Q: What is the target?

A: It is a YVTN family beta-propeller repeat protein from Rhodanobacteraceae, with repeats of about 40 residues. The sequence may cover just one domain.

Q: Here is the target sequence: MTFASTGLRRLFALALACTAFPALARNDNVYVASQSSDTVSVIDAASHTVTATIPVGKAPISLAVSPDGSTVYVANANSDSVSVINAATNTVTATIPVGNTPNALAVSPNGAELYVANANESSVSIVDTTTHTTTATVAVGSLPLTIGANASGTRVYTGNVGDLTVSVIDTATHTVTENMPVTASPDSLVVGPLGARVYVASYNENVVSVIDTFKNTVTGVLKAGKGPDAVATSPIGIPLYVANADDNTVSVINPFTKTVTSTIPVGTSPAAIAFNRRTGRIYTSDFGSDTVTVIDARTNKVIATVGTAHHPSFVAVQP

And the starting design, a 64-residue minibinder: MEEELKEFIRLVKEFPDSDPPVDPDDFTSADDLKRFLAENKEFYNDRKLLHKFIRVLKEFRREE

This is the structural model for those sequences.
Amino acid sequence: MTFASTGLRRLFALALACTAFPALARNDNVYVASQSSDTVSVIDAASHTVTATIPVGKAPISLAVSPDGSTVYVANANSDSVSVINAATNTVTATIPVGNTPNALAVSPNGAELYVANANESSVSIVDTTTHTTTATVAVGSLPLTIGANASGTRVYTGNVGDLTVSVIDTATHTVTENMPVTASPDSLVVGPLGARVYVASYNENVVSVIDTFKNTVTGVLKAGKGPDAVATSPIGIPLYVANADDNTVSVINPFTKTVTSTIPVGTSPAAIAFNRRTGRIYTSDFGSDTVTVIDARTNKVIATVGTAHHPSFVAVQP
Amino acid sequence: MEEELKEFIRLVKEFPDSDPPVDPDDFTSADDLKRFLAENKEFYNDRKLLHKFIRVLKEFRREE
Repeated sequence: MTFASTGLRRLFALALACTAFPALARNDNVYVASQSSDTVSVIDAASHTVTATIPVGKAPISLAVSPDGSTVYVANANSDSVSVINAATNTVTATIPVGNTPNALAVSPNGAELYVANANESSVSIVDTTTHTTTATVAVGSLPLTIGANASGTRVYTGNVGDLTVSVIDTATHTVTENMPVTASPDSLVVGPLGARVYVASYNENVVSVIDTFKNTVTGVLKAGKGPDAVATSPIGIPLYVANADDNTVSVINPFTKTVTSTIPVGTSPAAIAFNRRTGRIYTSDFGSDTVTVIDARTNKVIATVGTAHHPSFVAVQP
Repeated sequence: MEEELKEFIRLVKEFPDSDPPVDPDDFTSADDLKRFLAENKEFYNDRKLLHKFIRVLKEFRREE
């Protein structure tokens, strides 16, 4: 009689082993560059806790996560390099030399290319993500502080604060096809999910400009709070989320009605903002308070405040 | 000298562990400002200083 129960226990043990797959869901990590600590913090999105702190190069100021969530690229402004982080191990596996003072970067939608804005060189390094080598260096407008790729992977946009332009790079040819003059300083930009609009936050002007990508002109201006230093879209392009560094708030903006629908208190001097489409959460890197603020996009309520390392300059989500 | 330039110079002089020679008369064009930032890239790390720099740069371009 006991041997029959032993067979059943072995069957349950096999079934349990078959159902205990490690990491069946992708990690829901949030990555935070802490500029004055030379580290990247890894935040678990489910628990709202820092689970790792990764040393990188000097003055990490921007980061992006590859589309498959496997790789984190970190722009080290004072080391003229990009750190490559393996997201599974939380270790730096490569350091890519780029141009002078990389201030922003973006990953192509297919993960094949990395675009690095070299602010003091007025250029974009185009990096092959398989070989970790720069395959082209593209001259853009003066002092590119922000960069973004469209979802189709055909265009890259830079905001050039030195000459008040937005450059458009054709990704097939690696050439600039437009240098759009703007009147409000292009400090931070995001490309809308359909690629039809680019939203440009202007810190000193307290606005977000709307660029029509078919006309390559500014066609709208949205009022924001004081010192808008970062902008993100929801997955459908409504609303926008604008981090107001001098108000310590996030503006929630309908970009079609041009109305601020909510204003959300966050930490001090929010420098970057990201939307996690998997969870419906918004993250701000609160540079002045050494925190990340977590907002529920459904309610526009702060649901967590996560302590970070010193001077969190940028936040990105694992797609 | 514009009030914005005076404030920028005040912020530069208050920057810790830095003592660049800073004279308001050294800034006569937008190119002078850009050269200054290129030679003192640690100022990219101070967002308040960087945004003041951008404001002063825009003032020079408006006058040019």

Where does it sit?

A: On a surface that mixes hydrophobic target residues, including L143, V161, L164 and F287, with polar ones such as N120 and N204 and the acids D80, E205 and D229. All structures and binding effects here are computed estimates, untested by experiment. Each mutant is compared with the reference, the best design so far.

Q: I'm worried that the binder replacements F53W and L57P might wreck binding. Should I be?

A: Yes, binding is predicted to worsen greatly. In helix 4, F53 rests against target L143, and L57 against target G162. The mutant cannot be placed reliably, so its contacts are unknown. Proline may disrupt the helix, though the larger tryptophan could contribute. The starting design remains the reference.

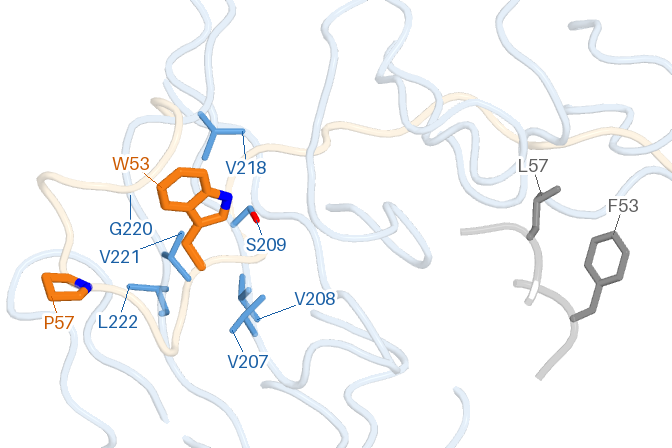
F53W and L57P overlaid on the earlier pose, with old side chains gray, new ones orange and target residues, including V207, V218 and L222, blue. Only one of the repeated predictions is pictured each time, with dashes for its possible hydrogen bonds; the text counts only contacts that most of the models share.

Q: In the model, do L37M and R55K tighten or loosen the complex?

A: They tighten it greatly, and this mutant becomes the reference. Position 37, in helix 2, only grazes target N120 with either side chain. In helix 4, K55 stays against target N204 but loses arginine's hydrogen bond to it. Elsewhere, binder K34 gains a hydrogen bond to target S142, while binder Y44 loses its packing with target T101 and A119. These shifts don't readily explain so large a gain.

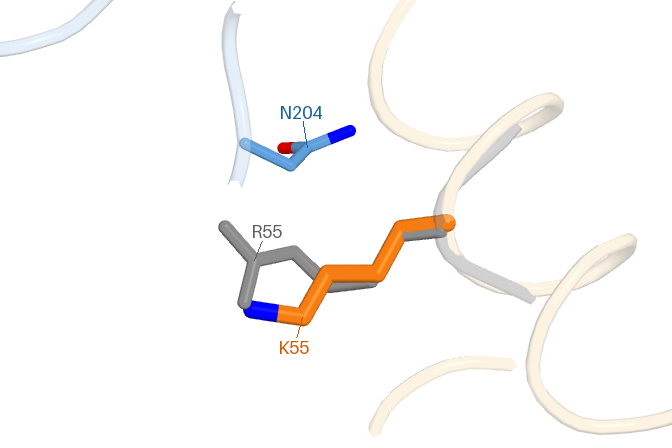
R55K beside target N204.

Q: Are L57W and R61Y likely to strengthen binding?

A: No, they are expected to weaken it sharply, so neither is kept. In helix 4, W57 retains leucine's contact with target G162, adds a hydrogen bond to its backbone and reaches target L143. Y61 still lies against target D163, moves arginine's hydrogen bond from the backbone of G162 to that of D163, and meets target L164. Despite the added contacts, two bulky rings may fit poorly against this loop.

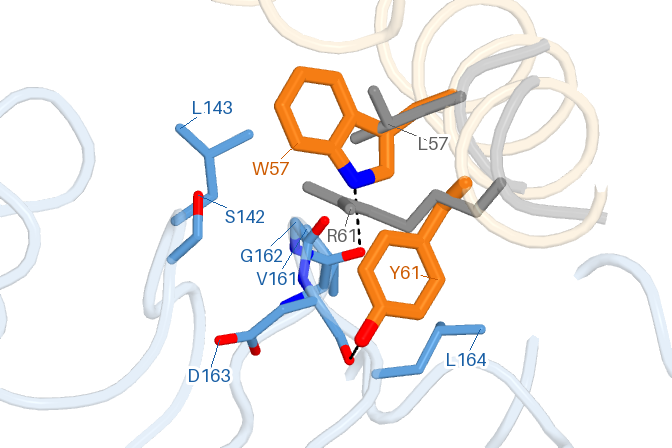
L57W and R61Y with target L143, G162, D163 and L164.

Q: Assess whether K34I and Y44M damage binding.

A: They don't; predicted binding improves, and both enter the reference. In helix 2, I34 gives up lysine's hydrogen bond to target S142 but stays against target L143, plausibly a better partner for a hydrophobic side chain. In helix 3, Y44 contacts and hydrogen-bonds to target N120, whereas M44 only brushes that area. Binder N45 gains a hydrogen bond to target N78. Neither replacement can be credited alone.

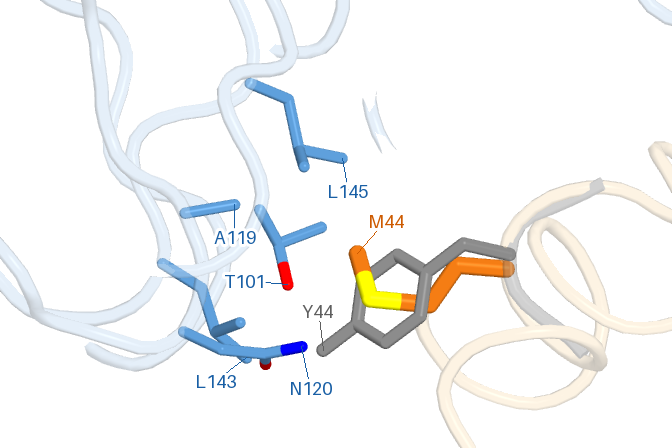
Y44M among target T101, A119, N120, L143 and L145.

Q: Should I worry that E42K and R47H might spoil binding?

A: Yes, binding is predicted to worsen, and the reference stands. In helix 3, K42 loses glutamate's faint contact with target N78. In helix 4, R47 forms a salt bridge with target D229 and leans on target A271 and F287. H47 keeps F287 and meets target Y203, but trades the bridge for a hydrogen bond. A mostly neutral histidine probably suits that acid less well.

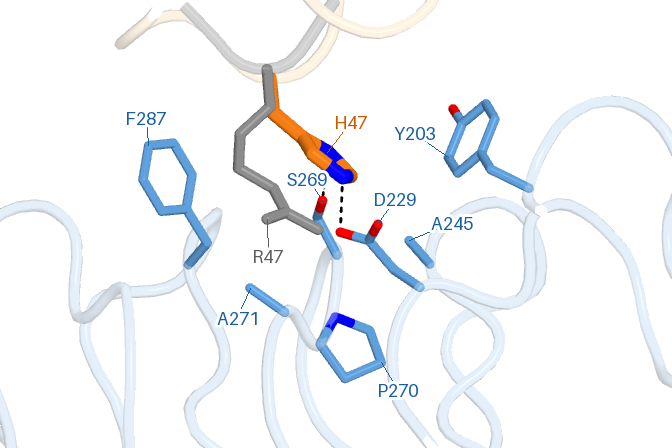
R47H with target Y203, D229, A271 and F287.

Q: Do M37A and I54F tighten or loosen the modelled complex?

A: They loosen it severely and are dropped. In the reference, M37 skims target N120, while I54 in helix 4 sits against target V161. No dependable placement emerges for the mutant. Phenylalanine may be too large there, or alanine may deprive the binder of internal support.

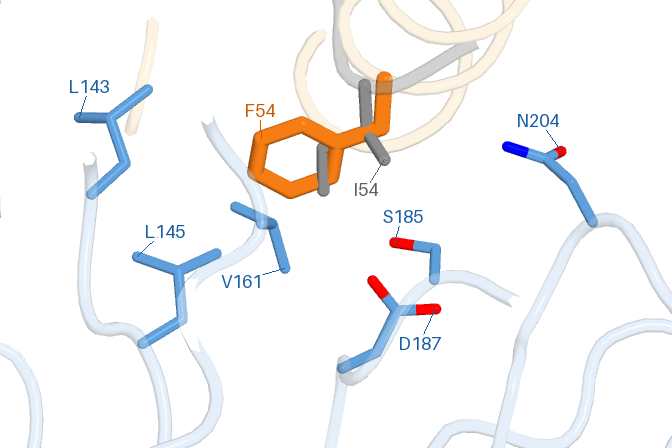
I54F with target L143, L145 and V161.

Q: Is stronger binding likely with K41D, N45D and K58F?

A: No, the prediction is weaker binding, so none is kept. In helix 3, D41 loses lysine's salt bridge to target D80 and hydrogen bond to target N100, while D45 preserves the hydrogen bonds to target Q35 and N78. In helix 4, F58 lies against target L164, T183, A184 and E205, but lacks lysine's salt bridge to E205 and hydrogen bond to the T183 backbone. Removing positive charges beside target acids is a plausible cause, although contacts also shift elsewhere.

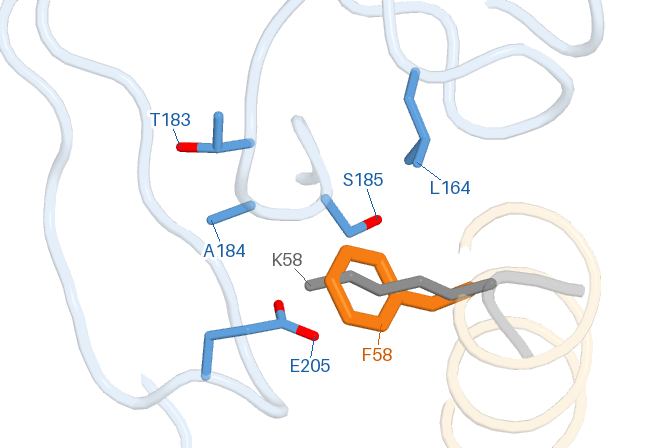
K58F with target L164, T183, A184 and E205.

Q: Assess whether L57V, R61L and R62E harm binding.

A: They don't; computed binding improves, and these helix 4 replacements all join the reference. The smaller V57 still meets target G162. L61 exchanges arginine's hydrogen bond to the G162 backbone for packing against target D163 and L164. Position 62 has no lasting target contact either way. Binder I34 now also reaches target G162, and binder M44 settles against target T101. A snugger nonpolar fit may explain the joint gain.

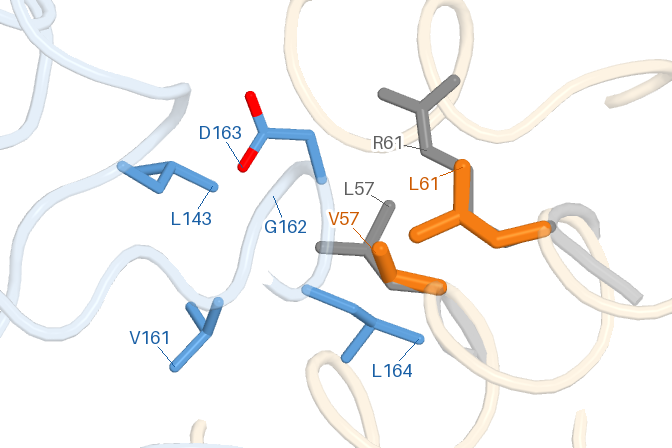
L57V and R61L with target G162, D163 and L164.

Q: I'm worried R47F, H51M and K58T might ruin binding. Should I be?

A: Yes, predicted binding falls steeply, and the reference holds. All lie in helix 4. F47 touches target Y203, D229 and A245 but cannot form arginine's salt bridge to D229. M51 keeps its contact with Y203 and its backbone hydrogen bond to target N204, yet loses histidine's hydrogen bond to D229. The short T58 loses the salt bridge to target E205. Stripping both acids of these partners is probably costly.

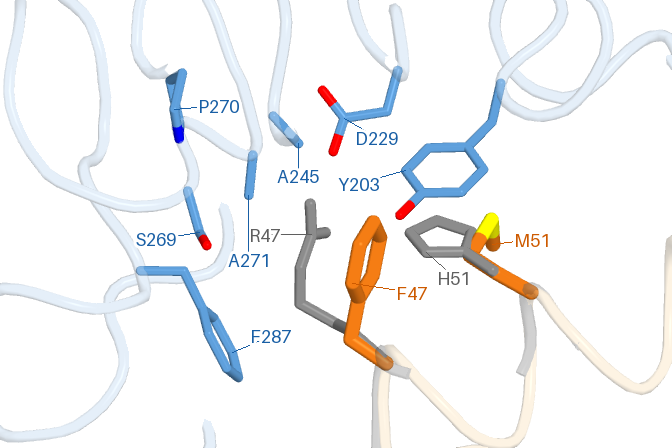
R47F and H51M with target Y203, D229, A245 and F287.

Q: In the model, is the complex tighter or looser with M44E and L61M?

A: Much looser, so both are discarded. E44 swaps methionine's packing against target T101 for a hydrogen bond to target N120. M61 contacts target D163 and L164 just as leucine does. The penalty may come from putting a charge in a partly hydrophobic patch at position 44, but that replacement isn't isolated.

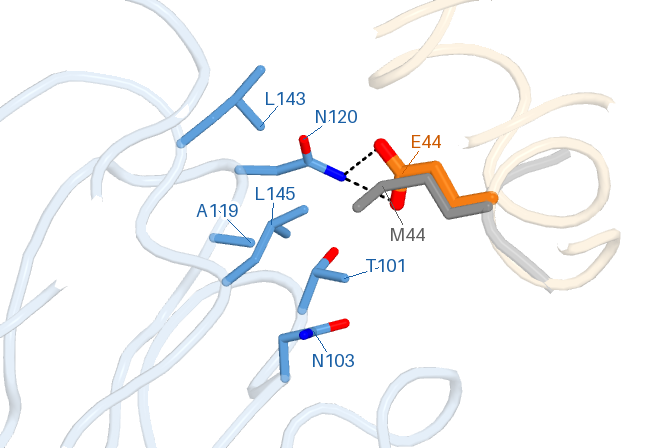
M44E with target T101, N120, L143 and L145.

Q: Are F15Y, D32E and A38G likely to strengthen binding?

A: No, they are predicted to be about neutral and aren't carried forward. Position 15, in a loop, and position 32, in helix 2, make no consistent target contact before or after. G38, also in helix 2, lacks the methyl group of alanine and only grazes target N120, where A38 rests against it. That contact seems dispensable.

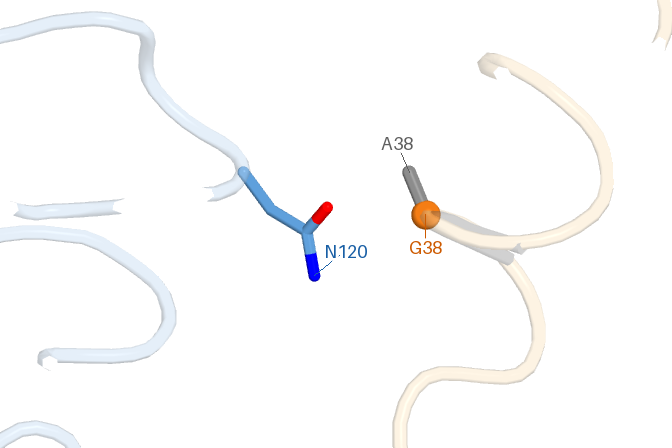
A38G beside target N120.

Q: Assess whether R35K and N45G damage binding.

A: They don't; modelled binding is stable, and the reference stays. Neither side chain at position 35, in helix 2, engages the target steadily. Position 45 hydrogen-bonds to target Q35 through its backbone, which glycine preserves. Binder R47 gains hydrogen bonds to target S269 and P270 without evident benefit.

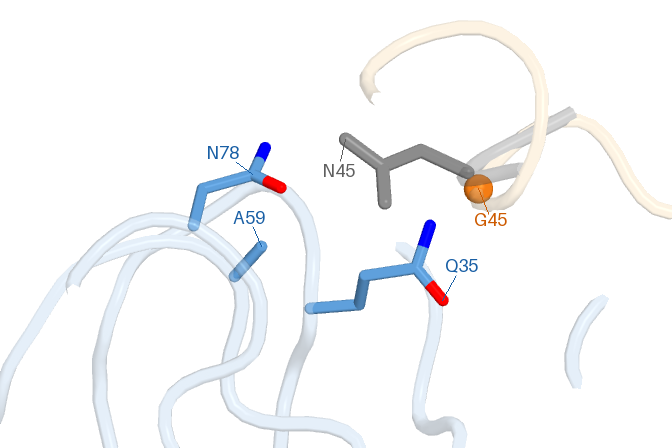
N45G with target Q35, A59 and N78.

Q: Does N45G paired with P16S tighten or loosen the complex?

A: Neither; the modelled complex is about as tight, so the reference is retained. Loop position 16 has no persistent target contact as proline or serine, and G45 again holds the backbone bond to target Q35.

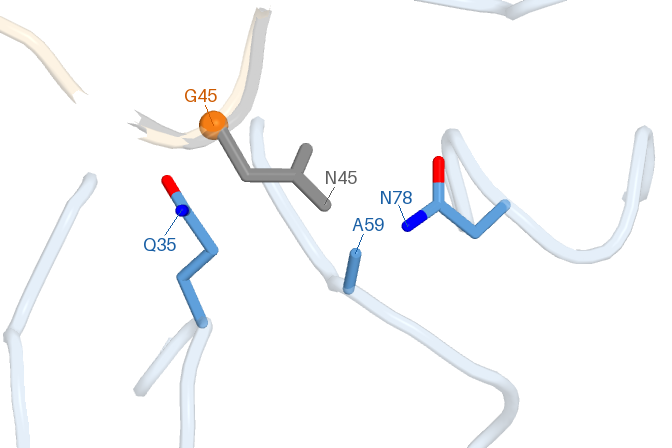
Target Q35, A59 and N78 around N45G.

Q: Is N45G with L49I likely to strengthen binding?

A: No, the expected effect is neutral, and neither is adopted. Position 49, in helix 4, has no regular target partner either way, and the bond to target Q35 persists. Binder R47 gains hydrogen bonds to target S269 and P270, while binder M44 loses its packing with target T101.

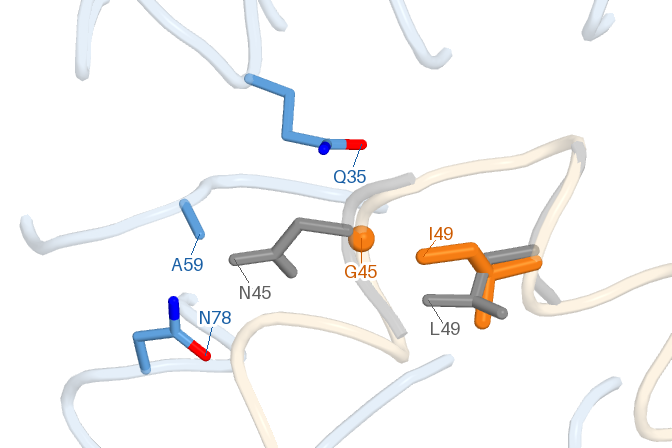
N45G and L49I, with target Q35, A59 and N78.

Q: Which design is best overall?

A: The one carrying K34I, L37M, Y44M, R55K, L57V, R61L and R62E. It is predicted to bind far better than the start, with a confidently modelled interface.

Its sequence is: MEEELKEFIRLVKEFPDSDPPVDPDDFTSADDLIRFMAENKEFMNDRKLLHKFIKVVKEFLEEE

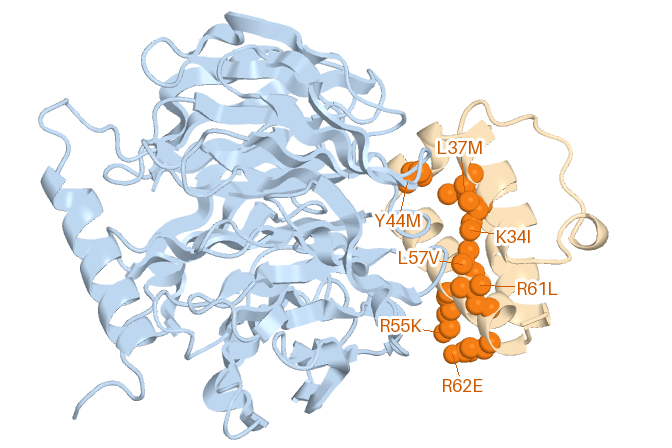
The final complex, with the target pale blue, the binder pale orange and side chains that differ from the start as orange spheres.

Q: What does this target want from a binder?

A: The predictions favor complementary partners for its acids: binder K41 for target D80, R47 and H51 for D229, and K58 for E205. They also favor nonpolar packing: binder I34 and F53 on target L143, M44 on T101, I54 on L145 and V161, V57 on G162, and L61 on D163 and L164. Binder M37 and K55 are favored as a pair, for unclear reasons, while position 45 seems to need only its backbone.

Because the replacements come in groups, individual blame is an inference. Still, the predictions argue against removing the acids' partners, putting proline in helix 4, placing an acid at binder position 44, or using large aromatic rings at binder positions 54, 57 and 61.